Editing a nanobody against a plasmid stabilization protein

The target is a plasmid stabilization system protein from Methanomicrobiaceae: MAFRLSYSSSARHALKKIPREISLRLVSELKSLAEEKDPAFFLKNLHGFDNPPLYSLRIGRYRAVMSVLDDVMIIHVIEIGHRSSVYRRF

The binder starts as this nanobody: QVQLQESGGGLVQAGGSLRLSCAASGSTLSTNINGWYRQAPGKEREFVAGINWNDRLLYADSVKGRFTISRDNAKNTVYLQMNSLKPEDTAVYYCAVRRSPPGGYRRGHPGSWDYWGQGTQVTVSS

Predicted complex (target, then binder):
């Protein structure tokens, strides 16, 4: 059963601002993950986030940070991969 | 360079068991996604079982309850215990390593996503 993709407003804004090559790859990879039986199996856990877990997908210097819940993947942030904006939000 | 070597294949009667091993060099298996795939003659290679860096397990529906994947980090080896074997399990079994997220890239190695072993034949007679 496929997962629904949901992008936060922050993530949608980032997709418009980051290099188009990167945004296209991110969207393509996220769509492919949403077709998996268990998308979280393929995703890296973010250290320090266990309840609920957060996951990341990196393309180039950028990463998408997300939750994987029942039937939805929620893309919370897309940012340069070593920045810590995630810790301010969660 | 990642090198993967499978062993443990062979001929077995239906209902029997085999244990496949995949020894890795050039990469630490515990930091990657490890899996077993199989390919029967005339068919596409298909996913069988996987284990990720957090020991999360994933099985194809056709093998769930009969096959068990495990990993020995000290030996850098992944195993596939195959019980209750059926003739339809006959295939060449491949060990594979997939780069961990994000994006499947490792730093310094863009585009290196999957590594495969040479395969080991499993034949299940009726």

Residues are numbered sequentially along each chain, without an antibody numbering scheme. All structures and binding effects described here come from a structure prediction model, and none from experiments.

The site centers on two aromatic residues in a target helix, Phe41 and Phe42. Of the nanobody's binding loops, CDR1 to CDR3, the second makes most of the starting contacts. Binder Ile33 and Leu58 rest against both rings, and binder Asn52 hydrogen-bonds to the backbone of Phe41. Nearby, binder Arg56 and Asp61 form salt bridges with target Asp38 and Lys37, respectively. Each mutant is made from the current lead and compared with it, beginning with this design.

What happens on changing tryptophan 53 to glutamine and leucine 58 to phenylalanine in CDR2, with proline 102 to valine in CDR3? Predicted binding is about the same, so the edits are dropped. Gln53 only grazes target Leu43 and Lys44, where the larger tryptophan packs. Phe58 keeps target Phe41 but trades Phe42 for Lys37 and Asp38, while Val102 brushes target Arg58.

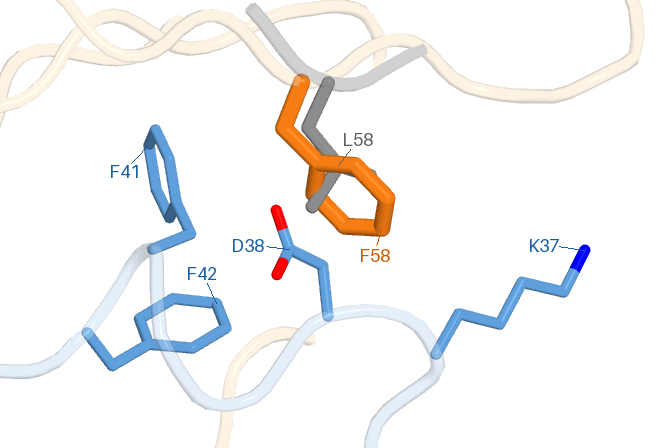
Leucine 58 to phenylalanine, with the old side chain gray, the new one orange, and target Lys37, Asp38, Phe41 and Phe42 blue. In every panel, a dashed line is a polar contact in that particular model; only those that persist from model to model count as bonds in the text.

How about glycine 50 to threonine in CDR2, with serine 100 to valine and proline 101 to leucine in CDR3? The calculation disfavors this mutant and cannot place it reliably. The original residues lightly touch target Phe41, Phe42 or Lys44, so bulkier replacements may crowd that surface.

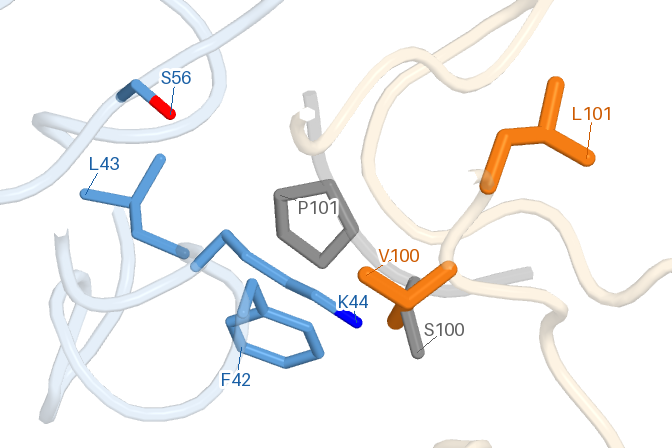
Overlay of proline 101 to leucine and serine 100 to valine, with target Phe42 and Lys44.

What comes of threonine 31 to serine in CDR1, arginine 56 to phenylalanine in CDR2 and glycine 103 to tryptophan in CDR3? They are predicted to diminish binding, and the pose becomes uncertain. Phenylalanine cannot replace the salt bridge to target Asp38, and tryptophan may not fit where glycine skims target Leu57 through Ile59.

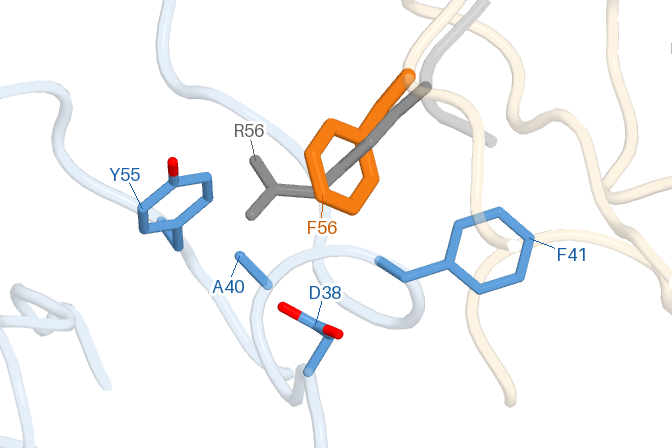
Arginine 56 to phenylalanine, with target Asp38, Phe41 and Tyr55.

How does CDR2 take glycine 50 to asparagine, leucine 57 to isoleucine and leucine 58 to isoleucine? Predicted binding falls, with no dependable structure to inspect. Of the original residues, only Leu58 sits firmly on the target's aromatic pair. Isoleucine branches closer to the backbone and may fit there less well, though the other edits could contribute.

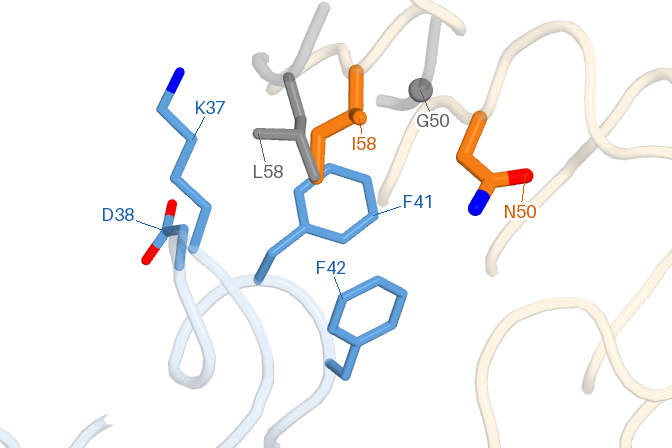
Leucine 58 to isoleucine and glycine 50 to asparagine, with target Phe41 and Phe42.

What about isoleucine 33 to alanine in CDR1, with proline 101 to leucine and arginine 107 to asparagine in CDR3? The calculation sees little difference, and the current lead stays. Ala33 loses the target's aromatic pair, Leu101 loses proline's faint contacts, and Asn107 just reaches target Glu36. The contacts do not explain why the lost packing costs so little.

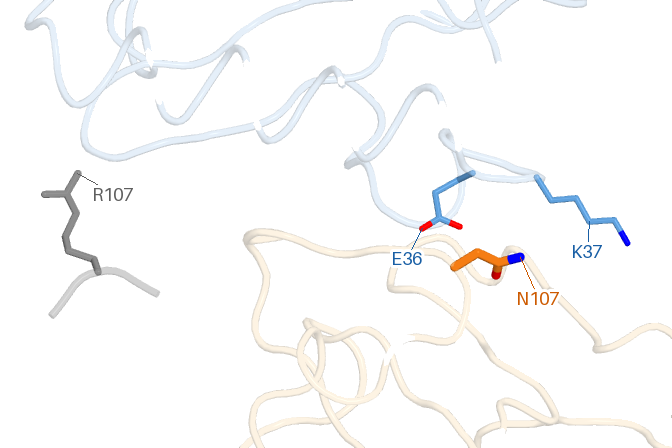
Overlay of arginine 107 to asparagine, with target Glu36 and Lys37.

What do proline 102 to aspartate, tyrosine 105 to glutamate and tryptophan 113 to tyrosine do in CDR3? They leave predicted binding essentially unchanged and are not kept. None of the original residues holds the target steadily. The pose shifts and binder Leu58 meets target Asp38, but the new acids form no salt bridge, with Asp102 only grazing target Arg58.

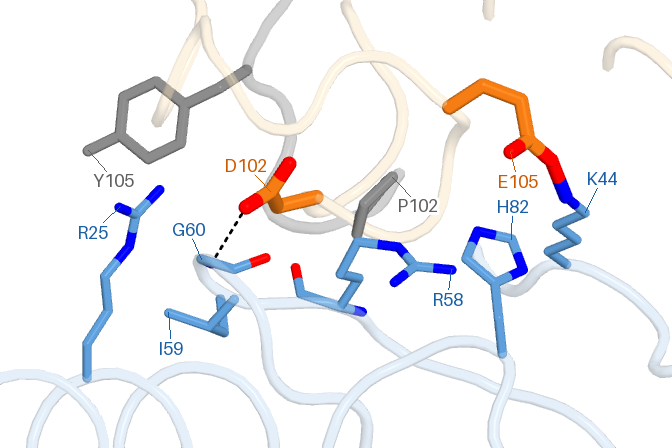
Overlay of tyrosine 105 to glutamate and proline 102 to aspartate, with target Arg25, Lys44 and Arg58.

And threonine 31 to isoleucine in CDR1, with proline 102 to leucine and arginine 106 to asparagine in CDR3? The mutant is computed to be about level with the current lead and is set aside. These positions start without stable contacts and gain only glancing ones: Leu102 with target Arg58, and Asn106 with target Glu29.

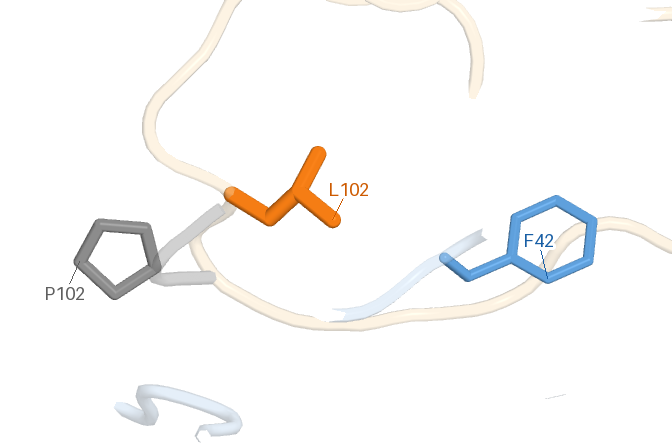
Overlay of proline 102 to leucine, with target Phe42.

What does arginine 107 to tyrosine do alone? This CDR3 edit is predicted to diminish binding. The arginine has no lasting target contact and the mutant has no trustworthy pose, so the contacts offer no explanation.

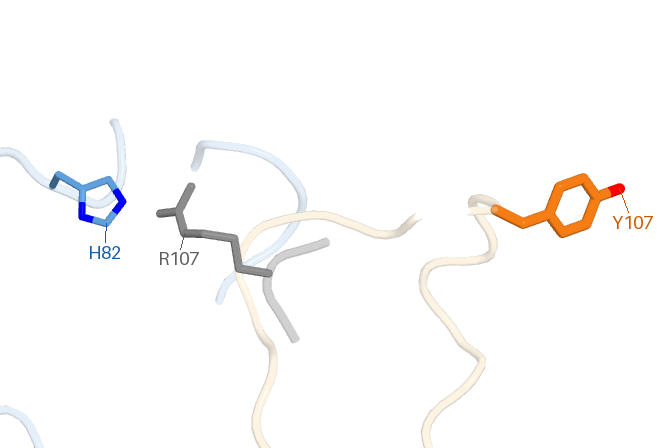
Overlay of arginine 107 to tyrosine, with target His82.

How do isoleucine 51 to glutamate and leucine 58 to valine in CDR2 fare with arginine 107 to lysine in CDR3? They are disfavored by the calculation, and the binder's placement is unclear. Valine may be too short to match leucine's packing on the target rings. Glu51 also puts a charge where a hydrophobic residue brushes target Phe41, which could unsettle the loop.

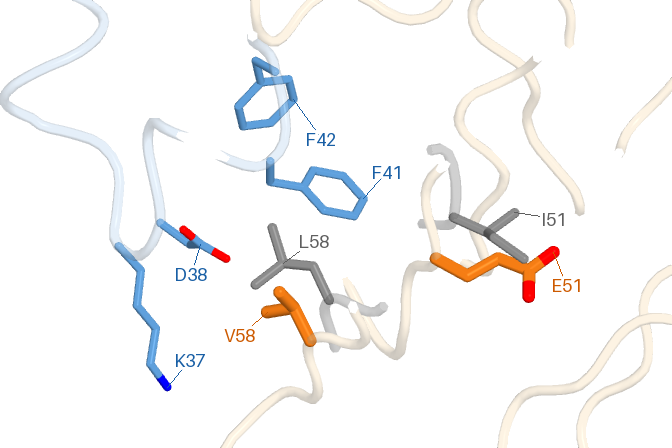
Leucine 58 to valine and isoleucine 51 to glutamate, with target Phe41 and Phe42.

What results from isoleucine 33 to tyrosine in CDR1, with asparagine 52 to isoleucine and asparagine 54 to tyrosine in CDR2? These edits are predicted to diminish binding, and the model finds no convincing pose. In the current lead, Ile33 rests on the target's aromatic pair, Asn52 hydrogen-bonds to the backbone of target Phe41, and Asn54 hydrogen-bonds to target Asn45. Isoleucine's side chain cannot form such a bond, and the tyrosines may be too bulky, though no one edit can be singled out.

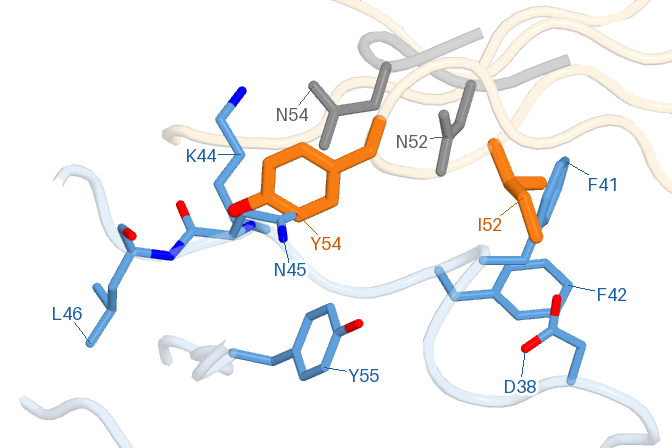
Overlay of asparagine 54 to tyrosine and asparagine 52 to isoleucine, with target Phe41, Phe42 and Asn45.

What follows from proline 102 to valine, tyrosine 105 to proline and arginine 106 to asparagine in CDR3? Together they are predicted to boost binding, and this mutant becomes the current lead. These positions previously lack steady contacts. Now Val102 packs against target Glu29 and Ile59, while Pro105 and Asn106 skim target Ser32 and Glu36. The binder's unedited Arg107 gains a salt bridge to target Glu29 and lies against Leu33 and Glu36.

Proline restricts the backbone, so moving it may reshape the loop. Val102 and Asn106 each appear in earlier neutral mutants, suggesting that the gain needs Pro105 or the combination.

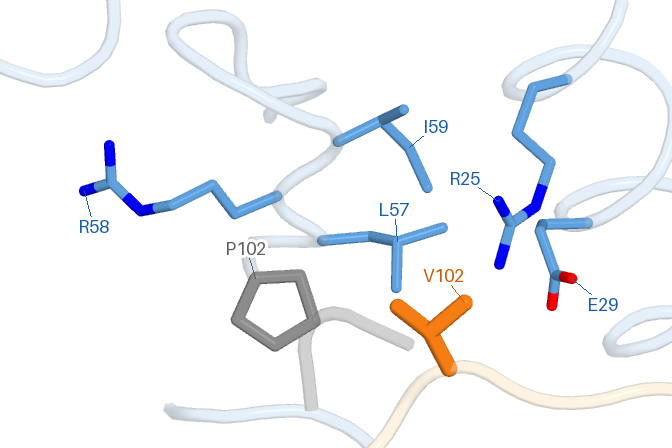
Overlay of proline 102 to valine, with target Glu29 and Ile59.

What is the effect of leucine 57 to glutamine and leucine 58 to valine in CDR2, with arginine 107 to glutamine in CDR3? Predicted binding drops sharply, and no reliable pose remains. In the current lead, Arg107 pairs with target Glu29, hydrogen-bonds to Ser32 and reaches Phe42. Neutral glutamine cannot keep that salt bridge, and Val58 may loosen the packing on target Phe41. Their shares of the loss cannot be separated.

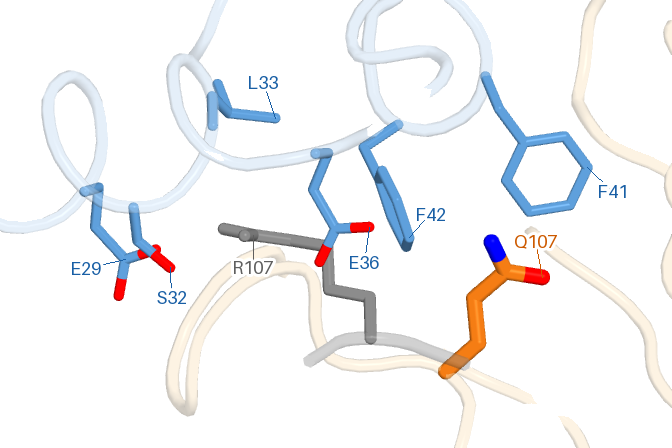
Arginine 107 to glutamine, with target Glu29, Ser32, Glu36 and Phe42.

What about glycine 108 to leucine alone, in CDR3? It is predicted to boost binding greatly and is carried forward. Glycine makes no steady contact, whereas leucine lays a hydrophobic side chain against target Phe42. Covering more of that ring plausibly explains the gain. Binder Leu58 also picks up target Lys37.

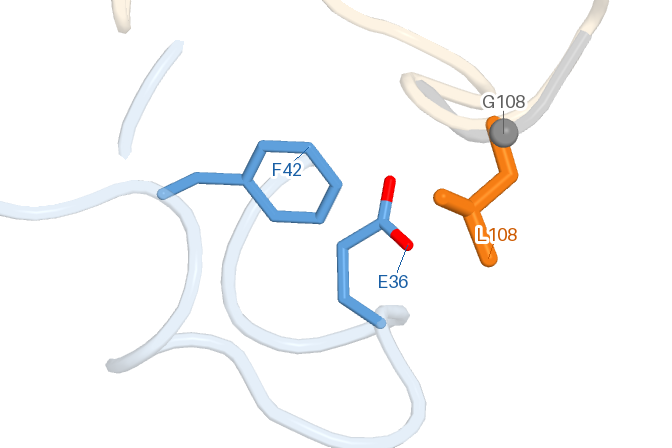
Glycine 108 to leucine, with target Glu36 and Phe42.

How does valine 102 to alanine fare in the same loop? The calculation disfavors it. Alanine loses target Ile59 and scarcely reaches Glu29, and binder Leu58 slips off target Lys37. Valine's extra bulk appears to help seat CDR3.

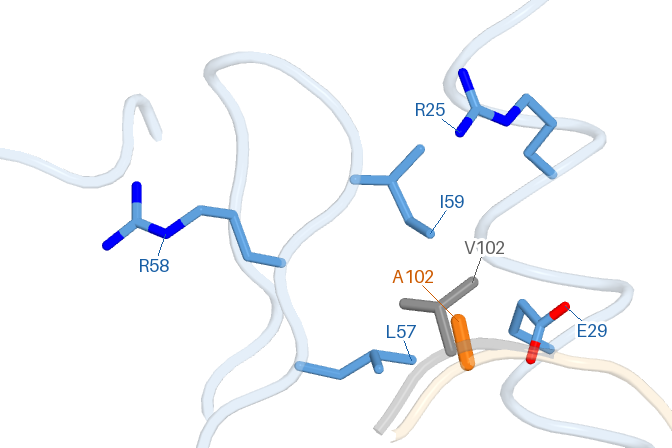
Valine 102 to alanine, with target Glu29 and Ile59.

What happens with tryptophan 53 to leucine and tyrosine 59 to alanine in CDR2, plus valine 102 to glycine in CDR3? This set is predicted to diminish binding. Leu53 keeps target Lys44 but loses Leu43, and position 59 loses a backbone hydrogen bond to target Lys37. Gly102 gives up the same packing as alanine does, so it probably contributes.

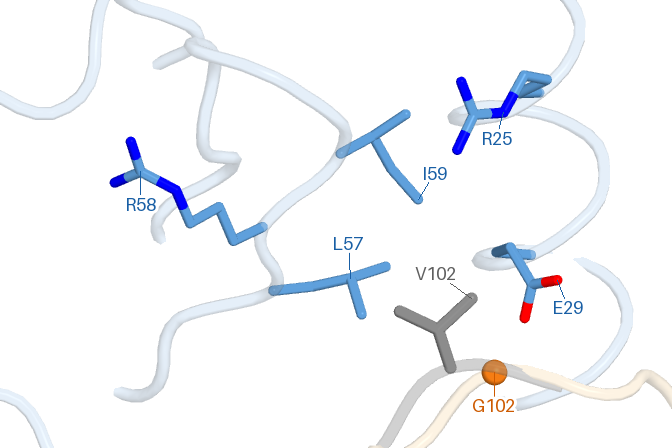
Valine 102 to glycine, with target Glu29 and Ile59.

What comes of asparagine 32 to serine in CDR1, with asparagine 54 to aspartate and aspartate 55 to glutamate in CDR2? The mutant is favored by the calculation and becomes the current lead. Asn54 hydrogen-bonds to target Asn45 and the backbone of Leu43, whereas Asp54 bonds to the backbone of Asn45 and stays packed against it. A carboxylate is a good acceptor for a backbone NH, which may help. Positions 32 and 55 stay off the target, but indirect effects remain possible.

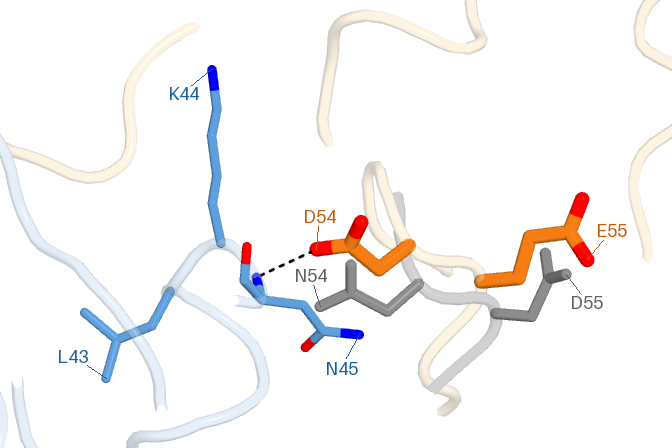
Asparagine 54 to aspartate and aspartate 55 to glutamate, with target Leu43, Lys44 and Asn45.

How does CDR3 take arginine 98 to leucine, glycine 104 to leucine and aspartate 114 to asparagine? Predicted binding improves, and all the edits are kept. Position 98 loses a faint contact with target Phe42, position 104 trades a backbone hydrogen bond to target Glu29 for a light touch on Ser32, and position 114 stays uninvolved. Binder Pro101 moves from target Leu57 to Phe42, while binder Arg107 settles against target Ser32 and loses its backbone hydrogen bond to Glu36. These mixed changes do not clearly explain the gain.

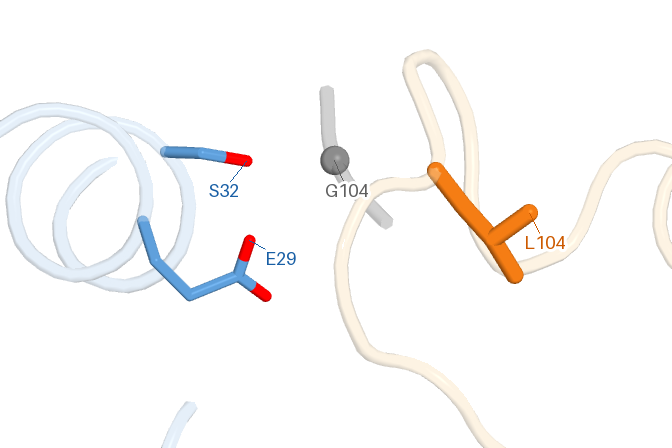
Glycine 104 to leucine, with target Glu29 and Ser32.

That mutant is the best design overall, with a confidently modeled interface and far better predicted binding than the start: QVQLQESGGGLVQAGGSLRLSCAASGSTLSTSINGWYRQAPGKEREFVAGINWDERLLYADSVKGRFTISRDNAKNTVYLQMNSLKPEDTAVYYCAVLRSPVGLPNRLHPGSWNYWGQGTQVTVSS

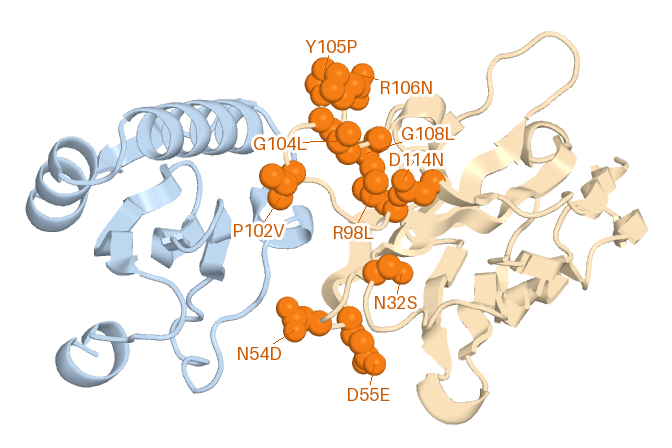
The final complex, with the target pale blue, the binder pale orange and side chains that differ from the start as orange spheres.

The predictions favor a binder that covers the target's aromatic pair with hydrophobic side chains: Ile33 and Leu58 on target Phe41, and Pro101 and Leu108 on target Phe42. Leu108 has the clearest support, while Ile33 and Pro101 appear replaceable in the starting design. Once CDR3 is engaged, valine is favored over smaller residues at 102, beside target Glu29, and a long, positive Arg107 bridges target Glu29 and Glu36. Around this core, the favored design pairs Arg56 with target Asp38 and Asp61 with target Lys37, while Asn52 and Asp54 hydrogen-bond to the target backbone.

The calculations argue against shrinking binder Val102 and, in the starting design, against tyrosine at 107. With less certainty, because these edits come in groups, they also disfavor valine or isoleucine at binder position 58, enlarging Gly50, and removing the polar groups of Asn52 or Arg56.